Mutating a Minibinder Against Nucleoid-Associated Protein CO128_01720

Target, the bacterial nucleoid-associated protein CO128_01720: MKGGMQGMMQQVQKMQQEMQEVQEQLGRMEVSAEAGGGMIKATANGNKEIVSIEIDSQVIVADDKEILEDLVVAAVNKALQSAAKLAEEEMKKVTKGMIPPGLNIPGL

Starting minibinder: MSEEFLEYLLEVIERISRENGVDEEVTEEYREELREVAESDDDDDEVFEKMPAIFKMFLFYIILQ

The predicted pose of the binder on its target:
Amino acid sequence: MKGGMQGMMQQVQKMQQEMQEVQEQLGRMEVSAEAGGGMIKATANGNKEIVSIEIDSQVIVADDKEILEDLVVAAVNKALQSAAKLAEEEMKKVTKGMIPPGLNIPGL
Amino acid sequence: MSEEFLEYLLEVIERISRENGVDEEVTEEYREELREVAESDDDDDEVFEKMPAIFKMFLFYIILQ
């Protein structure tokens, strides 16, 4: 089909391009969280990936391995939670005003 | 025209869902909503506003899942 159908297909392709660009932007946005009074710092990006973990050498003690592991888990989980919230807030900006009245959209 | 656009969107959603590991139940919910809009009493202008909006929200779901 040509004309109107082609224009609508191009609109859909443009939307896919725009969302891909948003994913790339999210990947460049970072948030960090700490545990153990700042001894462990985890950084996640907007695509909910951990990009770095910083561990203070004071907590690197062989006999206290379990404590280190627990603090890393805590910092990572906090960073991922913050990244999910960052992504949600950014997507709200992108989708603002795009929903016509009377629509039933799954996953609202 | 809206039937042809519907089939196009249904195919694109299916492909993107496979590529992104989307739960089949969620994929079918979005596809069914598109069918409901295409089969509604809404005029053409409303349908062609709503169908792209549903697709954009599907893409939004992909980003946030």
């Amino acid at each position: 089909m040509k004309g109107g159908m082609q224009g609508m297909m191009q609109q859909v392709q443009k939307m896919q391009q725009e969302m891909q660009e948003v994913q790339e932007q999210l990947g460049r946005m970072e948030v960090s969280a700490e545990a153990g009074g700042g001894m462990i710092k985890a950084t996640a990006n907007g695509n909910k990936e951990i990009v770095s973990i910083e561990i203070d050498s004071q907590v690197i003690v062989a006999d206290d391995k379990e404590i280190l592991e627990d603090l890393v888990v805590a910092a990572v989980n906090k960073a991922l939670q913050s990244a999910a919230k960052l992504a949600e807030e950014e997507m709200k900006k992108v989708t603002k005003g795009m929903i016509p009245p009377g629509l039933n959209i799954p996953g609202l | 025209m809206s039937e042809e656009f519907l089939e196009y969107l249904l195919e694109v959603i299916e492909r993107i869902s496979r590529e992104n590991g989307v739960d089949e139940e969620v994929t079918e919910e979005y596809r069914e909503e598109l069918r409901e809009v295409a089969e509604s009493d809404d005029d053409d202008d409303e349908v062609f506003e709503k169908m792209p909006a549903i697709f954009k929200m599907f893409l939004f779901y992909i980003i946030l899942q």

All structures and binding outcomes here are computer predictions rather than measurements.

1. Y30P with L64M is predicted to impair binding. Binder Y30 lies against target I105 and P106 and hydrogen-bonds to the P106 backbone; proline loses all of this and may also distort helix 2. M64 keeps the leucine's contacts, so the tyrosine is the likelier loss. The starting sequence remains the working design.

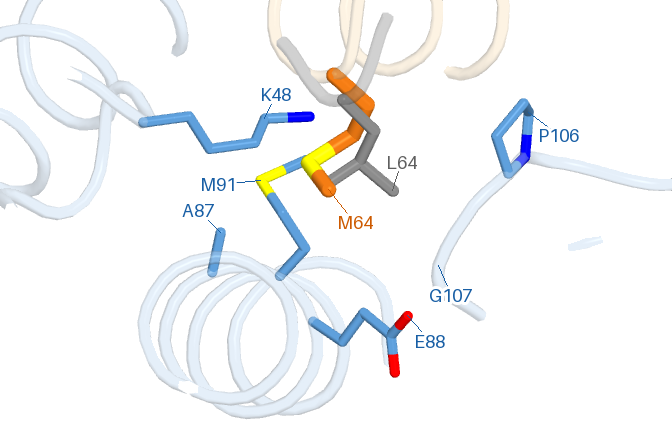
L64M near target K48, A87, E88 and M91, with the old side chain gray, the new one orange and target residues blue. Here and below, any dashes link polar atoms that lie close in one sampled model; the text follows the consensus of the predictions, so the two can differ.

2. With F5E, L9K, K50E and I54F, predicted affinity decreases sharply. The model cannot place this variant reliably. In the working design, F5 and L9 meet target V12, with F5 also covering M5 and M8, while K50 and I54 meet target L103. Charges facing the nonpolar helix are a plausible cause, though no mutation is tested alone.

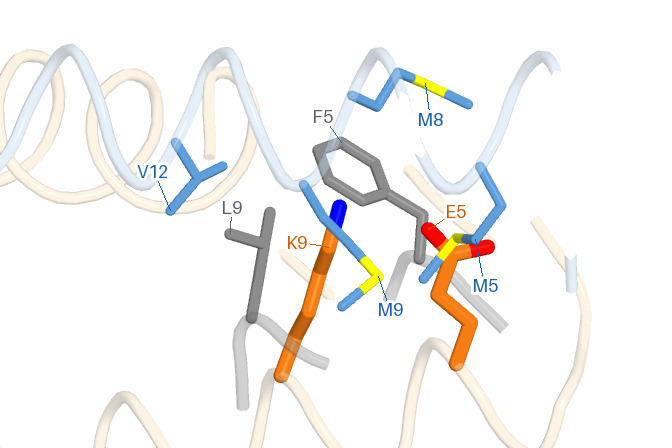
F5E and L9K overlaid on the earlier pose, beside target M5, M8, M9 and V12.

3. The combination F5L, E29K, K56F and Q65R ranks lower. F56 adds contacts with target T95 and I99, but the smaller L5 no longer reaches target V12, and K29 leaves target P106. Binder E33 and I54 also lose their hold on the target loop, so the local gain seems to be outweighed.

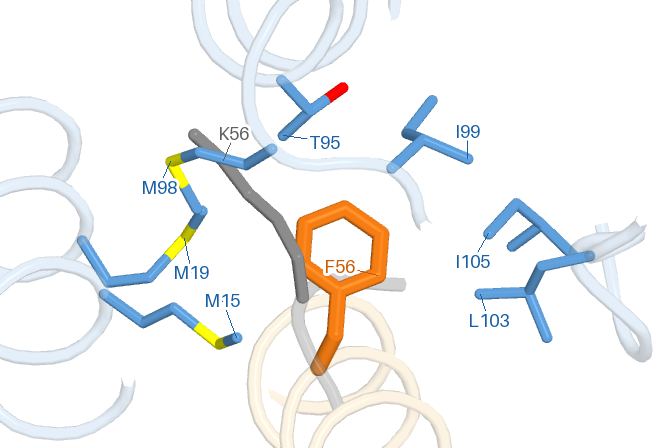
K56F among target M15, T95, M98 and I99.

4. E49N and L64M leave predicted affinity essentially unchanged. N49 only grazes target P100, suggesting that the glutamate's contact there matters little. M64 again preserves the contacts with target A87, E88 and M91 and the backbone hydrogen bond to target K48, which points further to Y30P as the problem in step 1. Neither mutation is kept.

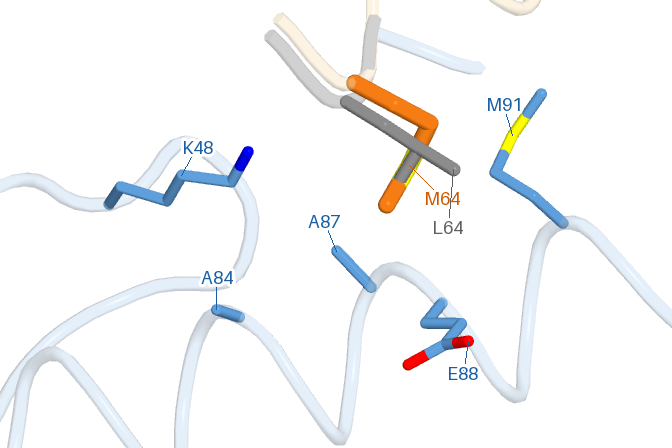
L64M beside target K48, A87, E88 and M91.

5. The modelled interface deteriorates greatly with I54F and K56S. No dependable binding arrangement emerges. Serine lacks the long carbon stem that K56 lays against target M15 and M98, and phenylalanine may be too bulky where I54 meets target L103. I54F also features in step 2, which casts suspicion on it without isolating it.

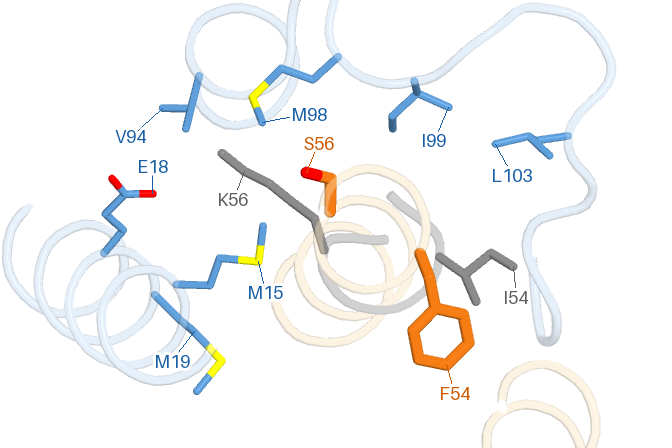
K56S and I54F with target M15, M98, I99 and L103.

6. E33A with F60M ranks about level and is not adopted. Alanine gives up the hydrogen bond to the backbone of target N104, which thus appears dispensable. Methionine, flexible and nonpolar, takes over the ring's contacts with target M91 and T95.

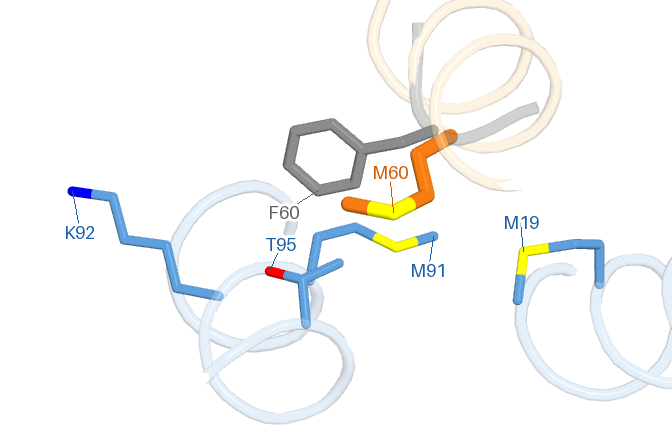
F60M next to target M91 and T95.

7. Predicted affinity is much lower with I63R and Q65N. The variant's position on the target is uncertain. Binder I63 sits among target M19, Q23 and M91, a largely nonpolar site probably ill suited to arginine. Residue 65 bonds to target K48 through the backbone, so shortening its side chain is the less obvious culprit.

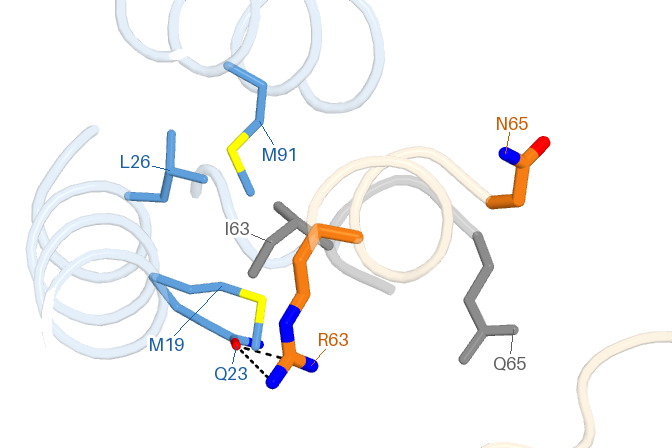
I63R and Q65N near target M19, Q23, L26 and M91.

8. Y30N and L59T are predicted to impair binding severely. The model finds no convincing complex. Both put a small polar group in place of a large contact surface: Y30 against target I105 and P106, and L59 against target M15, Q16 and M19. Either loss could be responsible.

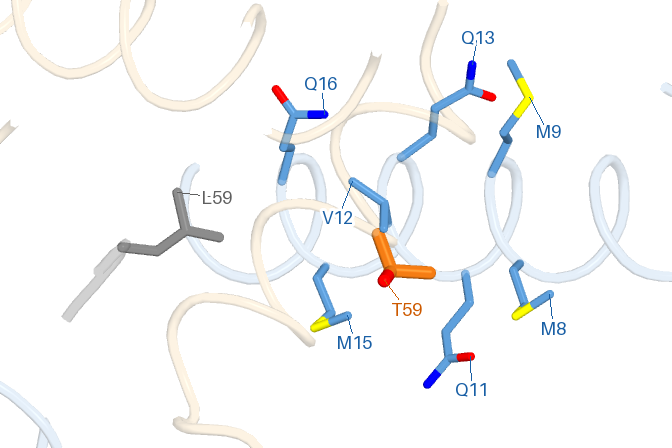
L59T superimposed on the earlier pose, with target Q11, V12, M15 and Q16.

9. F48V with L64K ranks lower. Valine falls short of target M8, which the phenylalanine touches. K64 retains the backbone hydrogen bond to target K48 but leaves A87, E88 and M91, and brings a positive charge near that lysine. Lost nonpolar contact at both ends of helix 3 is a reasonable explanation.

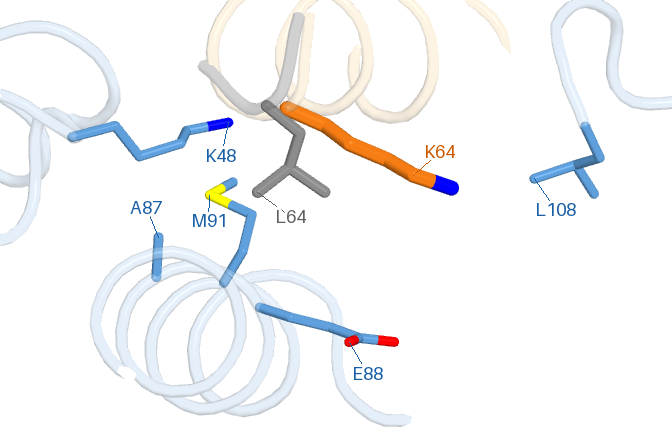
L64K with target K48, A87, E88 and M91.

10. V12H, R15M, Y30W and Q65W cause a large decrease in predicted affinity. The binder is no longer placed with any certainty. Its V12 and R15 only skim target Q16 in the working design, leaving little contact to lose. Tryptophan may be too large for the site at target I105 and P106, but the cause remains unresolved.

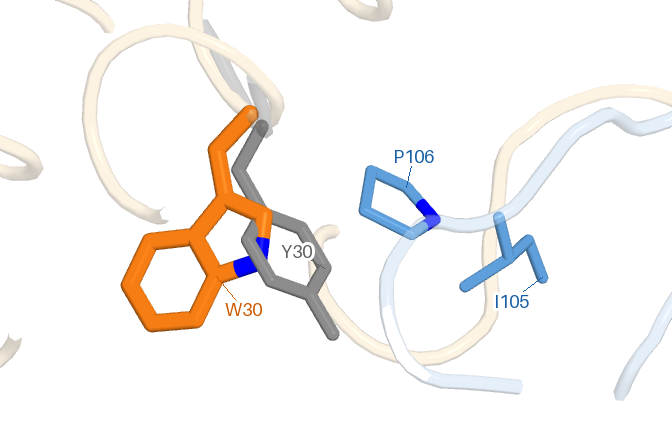
Y30W laid onto the earlier pose, beside target I105 and P106.

11. With L9F, E29H, E33P and K50R, the modelled interface is about as good as before. F9 reaches target M8 as well as V12, although binder F5 loses that valine. H29 still meets target P106, while P33 and R50 have no lasting contacts. Gains and losses may cancel, and the working design stays.

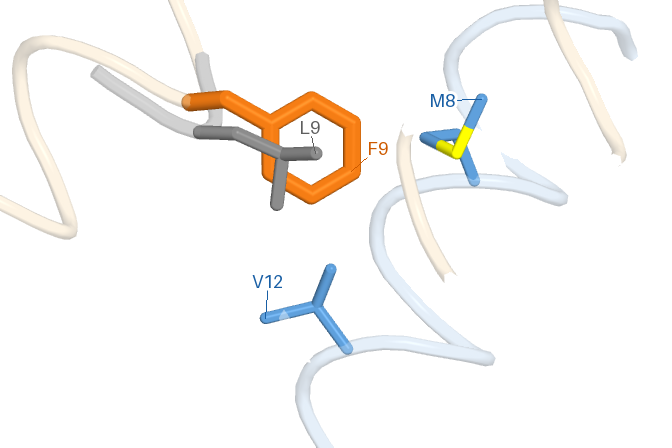
L9F against target M8 and V12.

12. Predicted affinity decreases with E4K and F55I. The F55 ring spans target V12, M15 and Q16, whereas isoleucine reaches only M15. K4 largely withdraws from target M5, and binder M1 and F5 lose contacts too, suggesting a looser grip along this target helix.

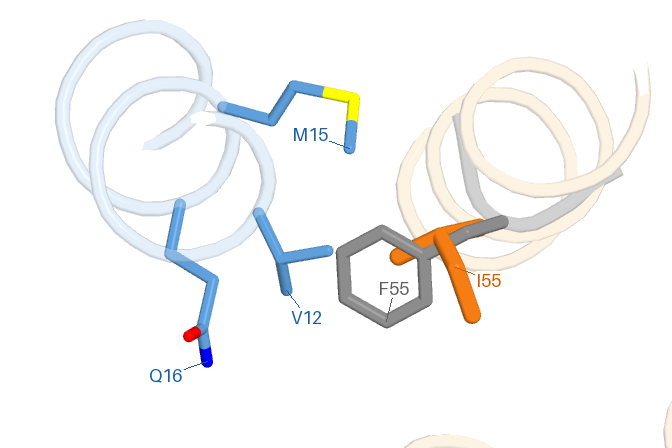
F55I facing target V12, M15 and Q16.

13. V12L and P52F are predicted to improve binding. Binder P52 touches only target Q11, but phenylalanine extends across target M8, Q11, V12 and M15. Binder L12 remains marginal, so the ring's coverage of nonpolar surface is the likelier source of the gain, even though binder F55 and K56 lose target M15. This variant becomes the working design.

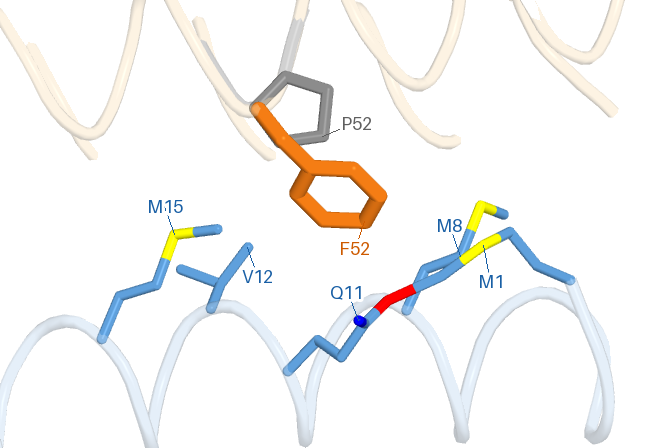
P52F among target M8, Q11, V12 and M15.

14. The modelled interface improves with F60A and I63V. A60 keeps target M91 but loses T95, while V63 holds target M19 and M91 and restores a contact with Q23. Smaller side chains may let helix 3 settle more comfortably, though the contacts alone do not explain the gain. Both mutations are carried forward.

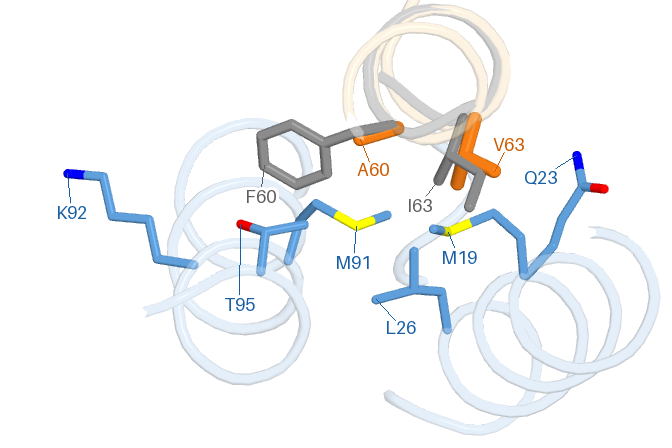
I63V and F60A with target M19, Q23, M91 and T95.

15. E33A, F48M, K50R and K56V make no appreciable difference to predicted affinity. V56 trades target M19 and V94 for M15 and T95 while keeping M98, and M48 still reaches target M8. A33 and R50 mostly release the target loop around L103, possibly offsetting any benefit. The set is not kept.

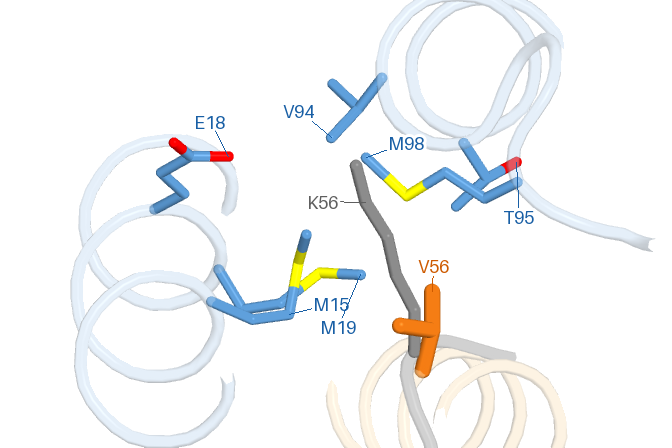
K56V near target M15, M19, V94, T95 and M98.

16. E4R with Y30F ranks about the same and is set aside. R4 touches target M5 as glutamate does, despite the reversed charge. F30 loses the hydrogen bond to target P106 but lies against I105 and P106. Together with steps 1, 8 and 10, this suggests that the six-membered ring matters more than its hydroxyl.

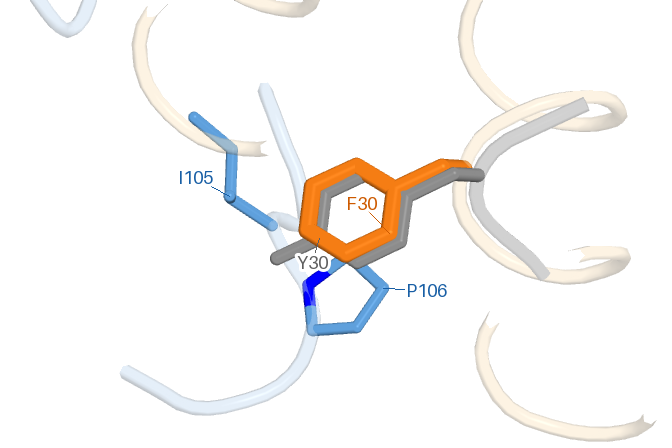
Y30F beside target I105 and P106.

17. Predicted affinity is far lower with M1Y, F52Q, A53W and L64D. New contacts do form: Q52 hydrogen-bonds to target Q11, D64 makes a salt bridge with target K48, and W53 spreads along the target from T95 to P100. However, Q52 gives up target M8 and V12, D64 leaves target A87 and E88, and Y1 scarcely engages. The polar bonds apparently cannot replace the lost packing, and the tryptophan may crowd the loop.

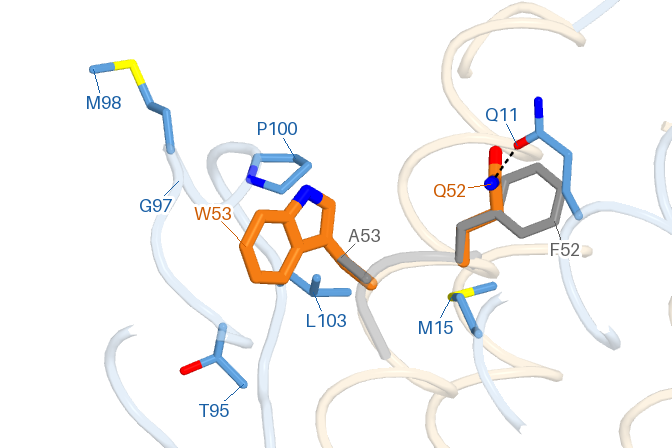
A53W and F52Q with target Q11, M15, T95, M98 and P100.

18. With M1S, E29A, V37I and K56V, predicted affinity increases. The longer I37 now rests against target L103, A29 keeps target P106 without a charge, and V56 meets target M15, T95 and M98. S1 makes little contact, and the hydrogen bonds from binder Y30 and E33 disappear. Better nonpolar packing along the loop may explain the gain, but no single mutation can be credited; K56V also appears in the neutral step 15. All are kept.

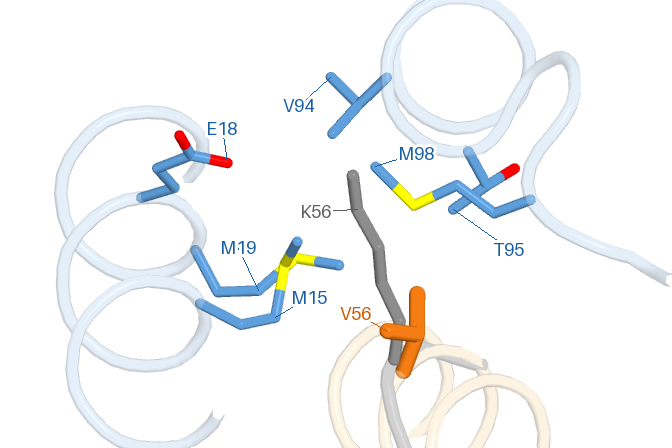
K56V among target M15, T95 and M98.

The design from step 18 is the best overall, with predicted affinity far higher than at the start and a confidently modelled interface. It carries M1S, V12L, E29A, V37I, P52F, K56V, F60A and I63V.

Final sequence: SSEEFLEYLLELIERISRENGVDEEVTEAYREELREIAESDDDDDEVFEKMFAIFVMFLAYIVLQ

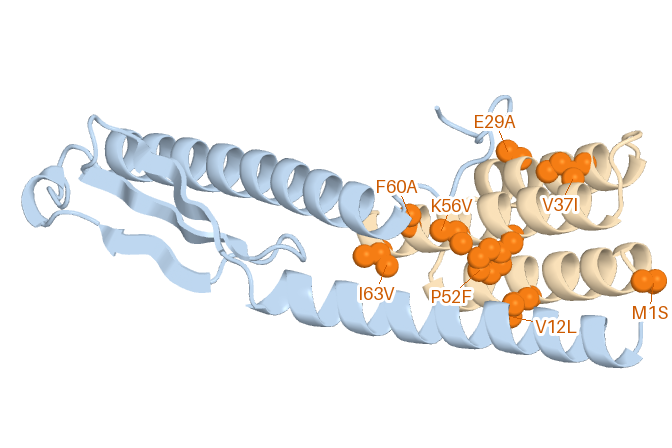
The final complex, with the target pale blue, the binder pale orange and side chains changed from the start as orange spheres.

For this target, the predictions favor nonpolar side chains matched in size to their sites, although each preference is inferred from mutations made in groups. The target helix from M5 to M19 is best covered by aromatic residues at binder positions 5, 8, 52 and 55, supported by leucine at 9 and 59 and phenylalanine or methionine at 48. Near target M91 and T95, the favored residues are compact: valine at 56 and 63 and alanine at 60, alongside methionine at 57. Position 64 accepts leucine or methionine, with its backbone bonded to target K48. The target loop from M98 to P106 suits tyrosine or phenylalanine at 30, alanine at 53 and isoleucine at 37 and 54.

The predictions disfavor charges at binder positions 5, 9, 63 and 64, polar replacements at 52 and 59, serine at 56, and extra bulk at 30, 53 and 54. Side-chain hydrogen bonds from positions 30 and 33 appear optional, and new polar bonds do not seem worth the sacrifice of nonpolar contact.